# Editing a minibinder against a DPANN glyceraldehyde 3-phosphate phosphatase

The target is a DPANN group glyceraldehyde 3-phosphate phosphatase, or possibly one domain of it.

Target sequence: MIKAIIFDLDNTIVDFWKMKTMSIEAAVSAMIDAGLQMNHAEATAKLFRIYKVLGYEYYQIFEEFLKKEIGKIDYKMLANAIVAYRRVRDSFLEPYPGVLRTLLELKQKGLKLGILTDASRLNAWIRLTTMKLDDFFDVVVTFDDTKRIKPHKFTFDKVLKELKVEASEVLMVGDNIDRDILGASKLGMKTCFAKYGHDSNNLKTKNKIKADYDILRFEDILTLI

Starting binder: SESLTDEEKAEVLEKLKEVLAQKGLAGPEFSNEARDLSQSDDLDGMASLARRIAEAAGMELDAEFVEILTAGFGFTDEEKDLIRRLLAQ

The predicted pose of the binder on its target:
């Protein structure tokens, strides 16, 4: 019997890739308007290349880009990038349709709700708070709680321990086959592939494992419990 | 010659461990491996990881890549060059 549901955050509850892409594109436009001598597509590609090396949450992304490309941190360009990024980021930090209502119904059914995310503690809580979901989860496990990312066993063990449930009592919901589904399946959890988060971001999958369930909308979780 | 002395290798090893221990380094697919390597003395493994990060980023394993990889650590140009030479072996 399922007693708890564990969710990935990014691309399961919120469209992280869309938020990141739109935010970076806005920052690039702002830097060009502030005097950056570079084609928009080129600048965008260079920023994502830095992210590929340092991770998509690297907080000094614009400083690093400017040092590399123009030899210094131009603070007019930097400030314009940060302001534009934050404005657009906040506009796209909205949960997928149906998330809030579904979480309310799951809580009303007495289920424990957890987050297991590879995001940093601060960024995870900023996203939850911006979306007004900061009171919905009994447990939030972030990268800073384990220093590991999914599918590493320790990340799943941590959230199971804090929820005080056995793996067999859990439904894991995530958009990433190689991390969420593989990791949860190896521990004997029931697995739910959030196809809407995977398909919209065109993610490449290395493993051929199949989840126990596929959903096209977040609220479809209610049909599985 | 581009060969490194045992002392240079030992100094670079500790610098590489610091880099690999950084949260979020190498993107999600490399993060666990980077952490494991930061707890080891496996320079060949570190070089292999760096090549795969560079390939994933569409970059060559050169001075530019090392500059990005070591961002925020305050290493000297000489230290960065030692890192580049070690990783190129």
């Amino acid at each position: 019997m399922i007693k708890a549901i564990i969710f990935d955050l990014d691309n399961t509850i919120v469209d992280f890739w869309k938020m990141k892409t739109m935010s970076i594109e806005a920052a690039v436009s702002a830097m060009i308007d502030a005097g950056l001598q570079m084609n928009h597509a080129e600048a965008t590609a260079k920023l994502f290349r830095i992210y590929k090396v340092l991770g998509y949450e690297y907080y000094q992304i614009f400083e690093e880009f400017l040092k590399k490309e123009i030899g210094k941190i131009d603070y007019k360009m930097l400030a314009n990038a940060i302001v534009a990024y934050r404005r657009v980021r906040d506009s796209f930090l909205e949960p997928y349709p149906g998330v809030l209502r579904t979480l309310l119904e799951l809580k009303q059914k007495g289920l424990k709700l957890g987050i297991l995310t590879d995001a940093s503690r601060l960024n995870a809580w900023i996203r939850l708070t911006t979306m007004k979901l900061d009171d919905f989860f009994d447990v939030v496990v972030t990268f800073d709680d384990t220093k590991r990312i999914k599918p590493h066993k320790f990340t799943f063990d941590k959230v199971l321990k804090e929820l005080k449930v056995e793996a067999s009592e859990v439904l894991m919901v995530g958009d990433n086959i190689d991390r969420d589904i593989l990791g949860a399946s190896k521990l004997g959890m029931k697995t739910c592939f959030a196809k809407y988060g995977h398909d919209s971001n065109n993610l490449k999958t290395k493993n051929k494992i199949k989840a126990d369930y596929d959903i096209l909308r977040f609220e479809d979780i209610l049909t599985l419990i | 010659s581009e060969s490194l002395t045992d002392e240079e290798k030992a100094e670079v090893l500790e610098k590489l461990k610091e880099v690999l221990a950084q949260k979020g380094l190498a993107g999600p697919e490399f993060s666990n491996e980077a952490r494991d390597l930061s707890q080891s003395d496996d320079l060949d493994g570190m070089a292999s990881l760096a090549r795969r990060i560079a390939e994933a980023a569409g970059m060559e394993l050169d001075a530019e890549f090392v500059e990005i990889l070591t961002a925020g650590f305050g290493f000297t140009d000489e230290e960065k060059d030692l890192i580049r030479r070690l990783l190129a072996q």

Every structure and effect described here is computed rather than measured.

## Trial 1: K23T+I68M

The binder's K23 has no steady target contact, while I68 nestles against the target's I50, V53, L54 and K68. Predicted binding vs. the starting design: far weaker. No reliable pose emerges, perhaps because flexible methionine fits this greasy patch poorly. The starting design remains the current lead.

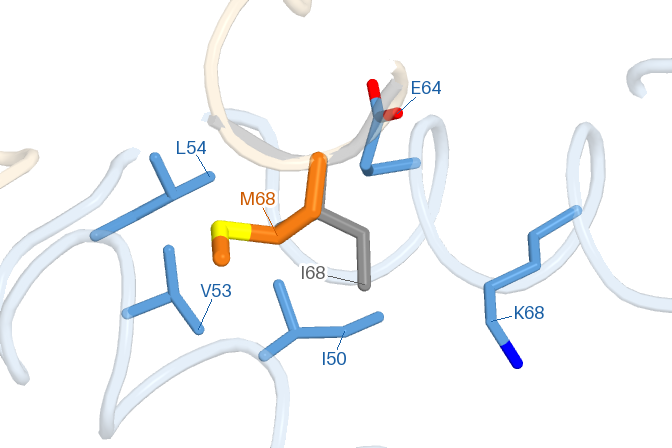
I68M overlaid on the earlier pose near target I50, V53 and L54, with the old side chain gray, the new one orange and target residues blue. These views use one predicted model apiece and draw its polar contacts as dashes; the description keeps to bonds found in a majority of the models.

## Trial 2: D36Q+G72W

D36 forms a salt bridge with the target's R148; G72 has no lasting partner. Under these edits, predicted binding is much worse. The pose is uncertain, and neutral glutamine's inability to keep the charge pair may contribute.

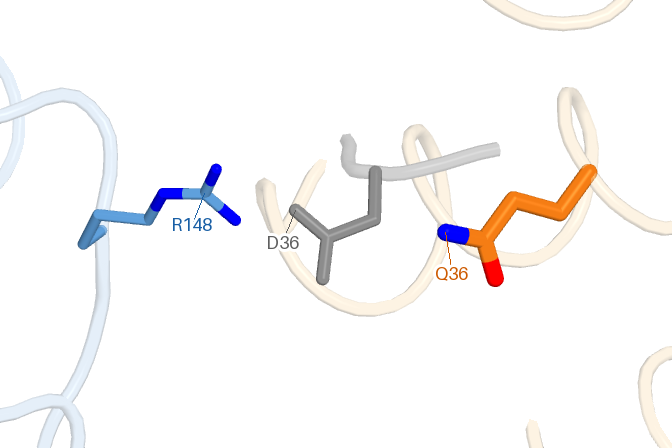
D36Q overlaid on the earlier pose beside target R148.

## Trial 3: L25E+N32F

L25 grazes target V53 and L54. N32, in helix 2, hydrogen-bonds with target R148 and I149 and rests against H152. With these edits, the binder is expected to bind far less strongly. Its placement is unclear; phenylalanine's lack of a hydrogen-bonding side chain is one suspect.

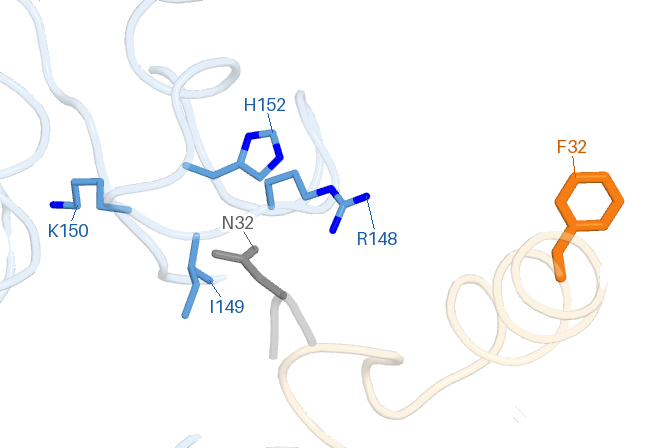
N32F overlaid on the earlier pose near target R148, I149 and H152.

## Trial 4: G27Y+P28E+I53Y+F65Q

G27 skims target K52, L54 and G55, P28 leans on target R179, and I53 and F65 both cover target V53. This combination seems highly unfavorable to modelled binding. No dependable pose appears, possibly because polar groups disrupt the hydrophobic cover over V53.

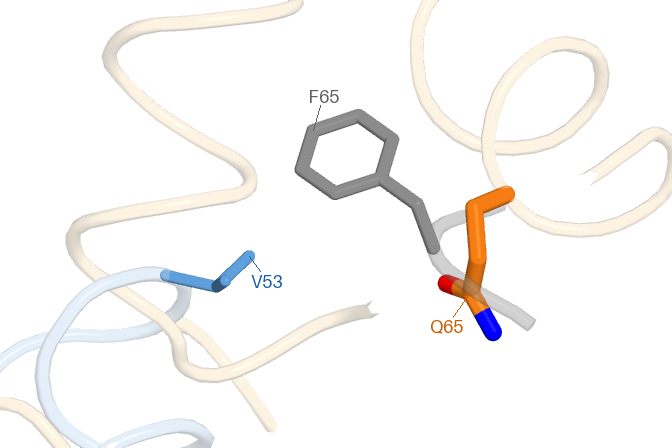
F65Q overlaid on the earlier pose beside target V53.

## Trial 5: L25F+E67L

L25 brushes target V53 and L54, and E67 brushes target E64. Predicted binding vs. the current lead: far weaker. The pose becomes unreliable, which such faint original contacts do not explain.

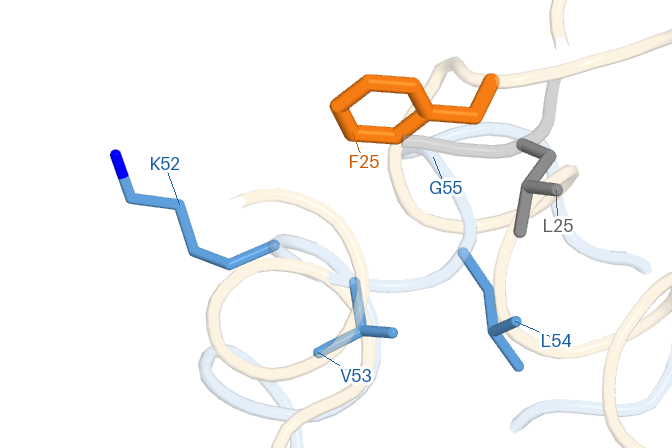
L25F overlaid on the earlier pose near target K52 through G55.

## Trial 6: Q22F+I68L

Q22 has no steady partner; I68 meets target I50, V53, L54 and K68. Under this pair, predicted binding is worse. F22 finds no partner either, and L68 trades I50 and K68 for target E64. The binder shifts, pulling M59 off target R49 and L69 off V53. Isoleucine's particular branching may suit this patch better.

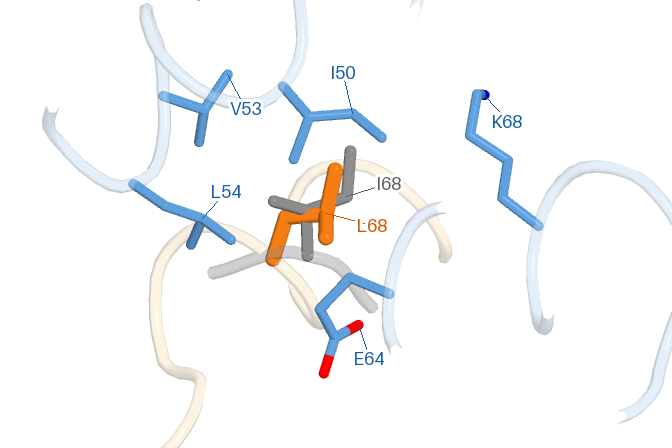
I68L among target I50, V53, L54, E64 and K68.

## Trial 7: G27F+E64Y+E67Q+A71Q

G27 lightly touches target K52, L54 and G55. The binder's E64 salt-bridges target K68, while A71 and, faintly, E67 contact the target's own E64. So edited, the binder is predicted to bind much less strongly. Its position is unresolved; losing the salt bridge is one possible cause.

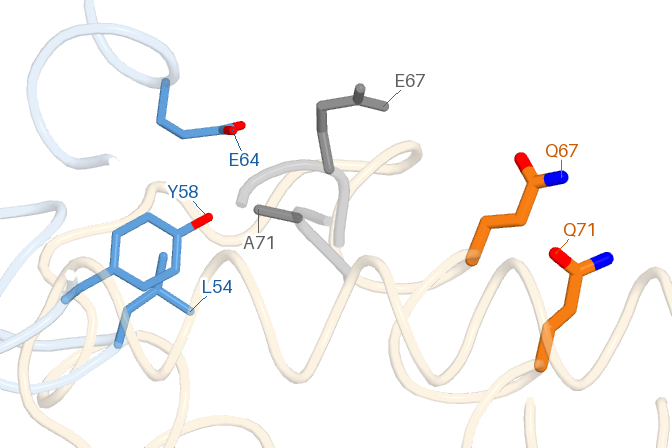
A71Q+E67Q overlaid on the earlier pose near target L54, Y58 and E64.

## Trial 8: K23D+F65L

K23 has no regular contact, and F65 lies against target V53. The pair appears very unfavorable to computed binding. No convincing pose forms. Leucine may cover V53 less fully, though the charge reversal at 23 could also matter.

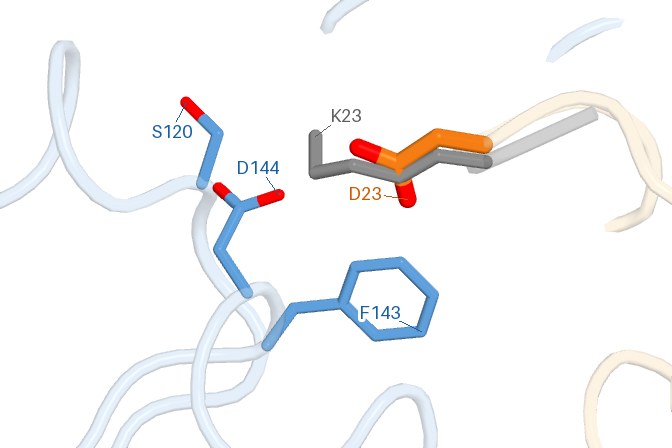
K23D overlaid on the earlier pose near target S120, F143 and D144.

## Trial 9: S31E+N32K

S31 and N32 both sit against target I149, with N32 also hydrogen-bonding there and to R148. Predicted binding vs. the current lead: much weaker. The pose is doubtful, perhaps because long, charged side chains fit badly against this target loop.

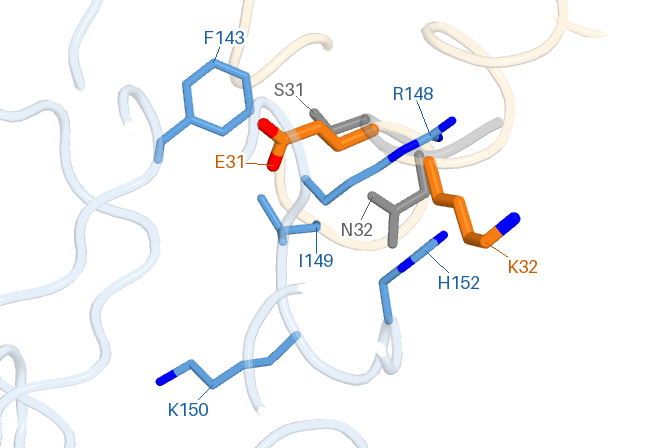
N32K+S31E overlaid on the earlier pose near target R148, I149 and H152.

## Trial 10: N32W+A56D

N32 holds the target's R148–H152 loop, and A56 grazes target K52. Under these edits, modelled binding is far worse. Again no pose is trustworthy; tryptophan may be too bulky for asparagine's place.

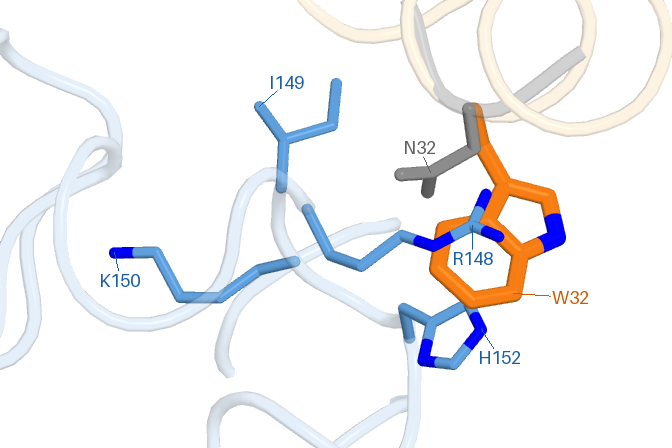
N32W overlaid on the earlier pose near target R148, I149 and H152.

## Trial 11: I53L+L69K

I53 and L69 press on target V53 from helices 3 and 4. With both edits, the binder is expected to bind far less strongly. It has no clear placement, plausibly because lysine brings charge into a hydrophobic cluster.

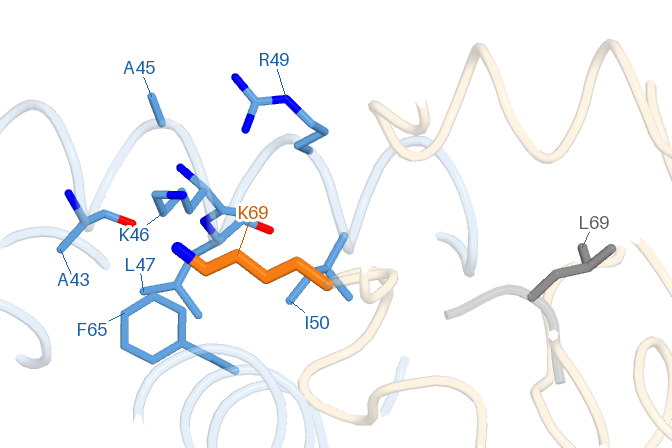
L69K overlaid on the earlier pose near target K46, R49 and I50.

## Trial 12: K23W+G24Y+I53Y+A57E

K23 lacks a steady partner, and G24 makes a backbone hydrogen bond with target G55. I53 contacts target V53, while A57 skims R49, K52 and V53. This set seems strongly unfavorable to predicted binding.

In a shifted pose, W23 and Y53 hydrogen-bond to the backbone of target V53 and K52, respectively, and Y24 meets F143. E57 salt-bridges K52, D62 and E64 pair with R49, and M59 moves from R49 to K52. These gains do not explain the drop, though losing isoleucine's grip on V53 might.

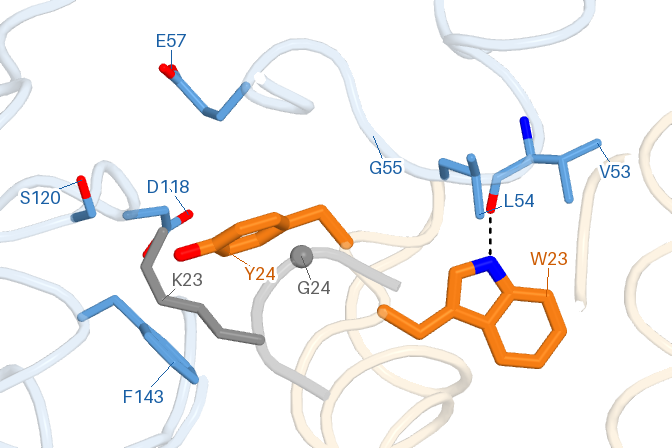
G24Y+K23W near target V53, G55 and F143.

## Trial 13: K23D+N32Q+R35H+A57Y

K23 has no steady contact, and A57 brushes target R49, K52 and V53. N32 hydrogen-bonds to the target's R148 and I149, while R35 lies against K147 and R148 despite their shared positive charge. Predicted binding vs. the current lead: far weaker. The pose is uncertain. Even glutamine may be too long at 32, but four simultaneous edits obscure the cause.

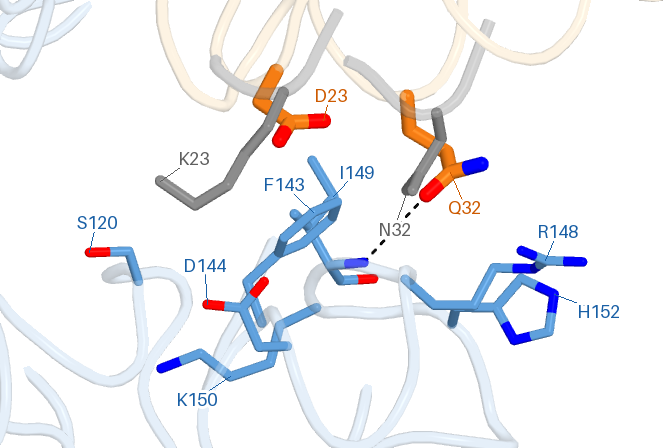
N32Q+K23D near target F143, D144, R148 and I149.

## Trial 14: Q22R+P28D

Q22 has no stable partner, and P28 rests on target R179. Under this pair, predicted binding is far better, making the variant the current lead.

R22 only grazes target L54 and Y58, and D28 grazes G55, I149 and R179. However, the binder shifts: K23 now hydrogen-bonds to target V53's backbone, and E64 gains a salt bridge with R49. The benefit probably comes from this repositioning, with neither edit separately creditable.

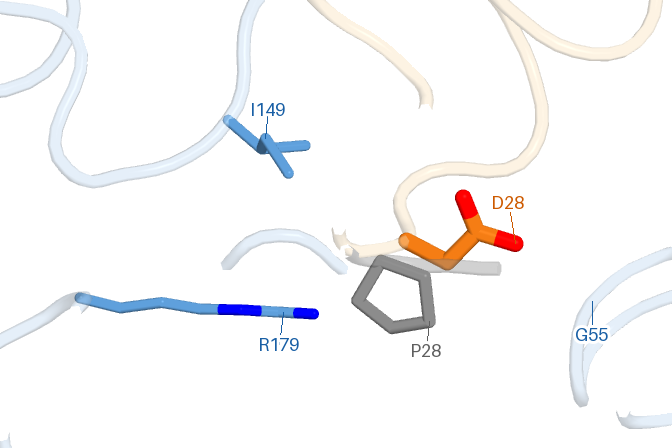
P28D near target G55, I149 and R179.

## Trial 15: K23E+A26V+A57I+M59Y

In the new lead, K23 bonds to target V53's backbone, A26 skims L54, A57 contacts K52 and M59 contacts R49. So edited, the binder is predicted to bind much less strongly. No reliable pose remains. Glutamate cannot donate lysine's hydrogen bond, and the three larger side chains may crowd the interface.

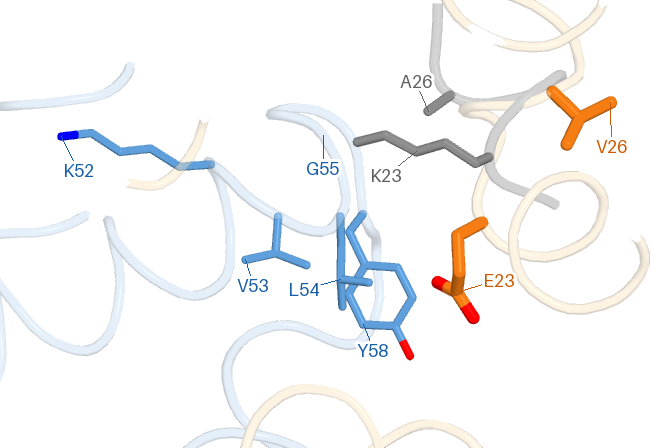
K23E+A26V overlaid on the earlier pose near target K52, V53 and L54.

## Trial 16: L25E+M59E

L25 now brushes target F143 and K147, and M59 lies against R49. The pair seems highly unfavorable to modelled binding. Neither glutamate finds a steady partner. The binder shifts, moving R35 away from target R148 and breaking E64's salt bridge to R49, which may account for the decline.

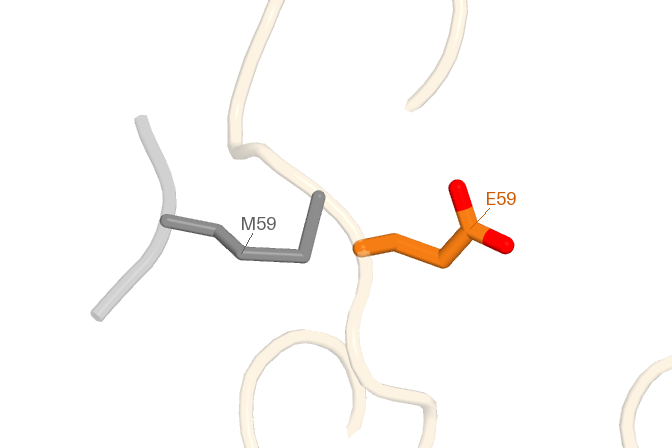
M59E with the old binder overlaid on the new pose, and no target residue close enough to draw.

## Trial 17: G24A+L25E+R35Y+M59E

G24 and L25 graze target F143, with L25 also near K147. R35 sits against the positive K147 and R148, and M59 against R49. Predicted binding vs. the current lead: stronger. This variant takes over.

A24 still only grazes target F143, but E25 settles against it, Y35 lies on R148, and E59 salt-bridges R49. R22 gains firmer contact with target Y58 and G27's backbone hydrogen-bonds to R179, although I68 leaves K68.

Both glutamates appeared in trial 16, so G24A, R35Y or both make the difference. Tyrosine plausibly relieves repulsion from R148, while alanine may steady helix 1.

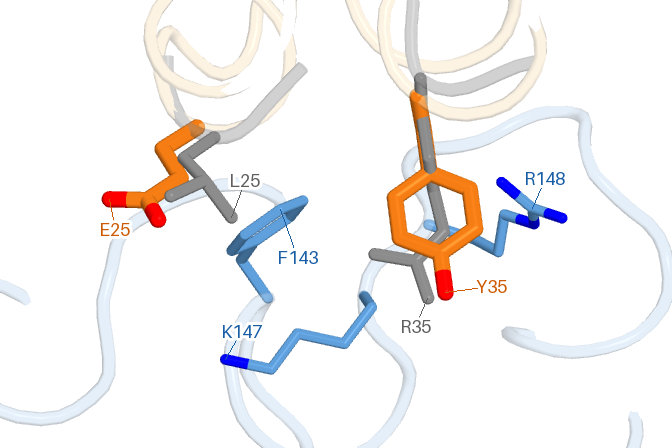
R35Y+L25E near target F143, K147 and R148.

## Trial 18: E59D+L69V

E59 salt-bridges target R49, and L69 touches target V53. Under these edits, predicted binding is far worse, so the lead stands. Both contacts survive and therefore do not explain the result. The shorter side chains may simply fit less snugly.

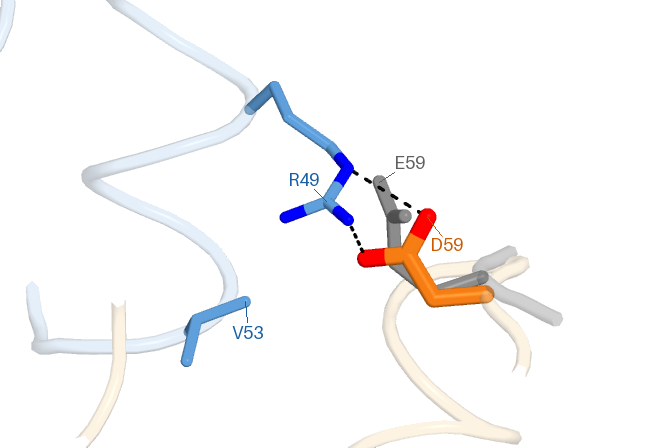
E59D near target R49 and V53.

## What this target wants

The best design comes from trial 17 and carries Q22R+G24A+L25E+P28D+R35Y+M59E. It has a confidently modelled interface and is predicted to bind far better than the start.

Final binder: SESLTDEEKAEVLEKLKEVLARKAEAGDEFSNEAYDLSQSDDLDGMASLARRIAEAAGEELDAEFVEILTAGFGFTDEEKDLIRRLLAQ

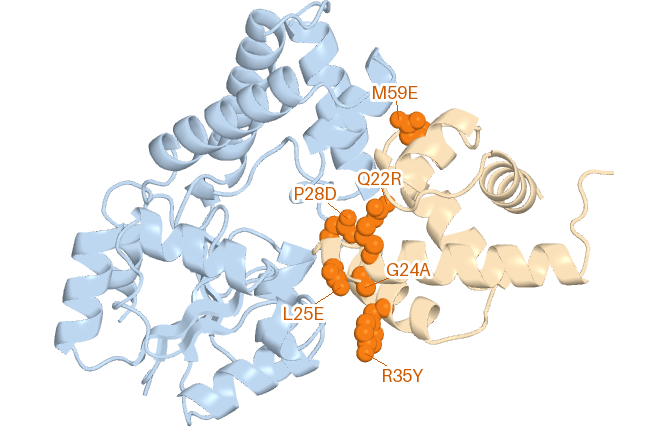
The final complex, with the target pale blue, the binder pale orange and changed side chains as orange spheres.

The predictions favor a hydrophobic cluster of binder I53, F65, I68 and L69 around target V53. Beside it, they favor glutamates at 59 and 64 facing target R49 and K68, and a hydrogen-bond donor, K23, for V53's backbone.

Against the target's R148–H152 loop, the preferred set is a small S31, a hydrogen-bonding N32, a neutral aromatic Y35 and an acidic D36. Binder R22 and E25 add contacts with target Y58 and F143, while G27's backbone reaches R179.

The predictions discourage reshaping or adding charge to the hydrophobic cluster, enlarging N32, replacing K23 and removing the acids that pair with the target's basic residues. Every trial combines edits, so these preferences are inferences, and context matters: L25E+M59E lowers predicted binding by itself, yet belongs to the best design alongside G24A+R35Y.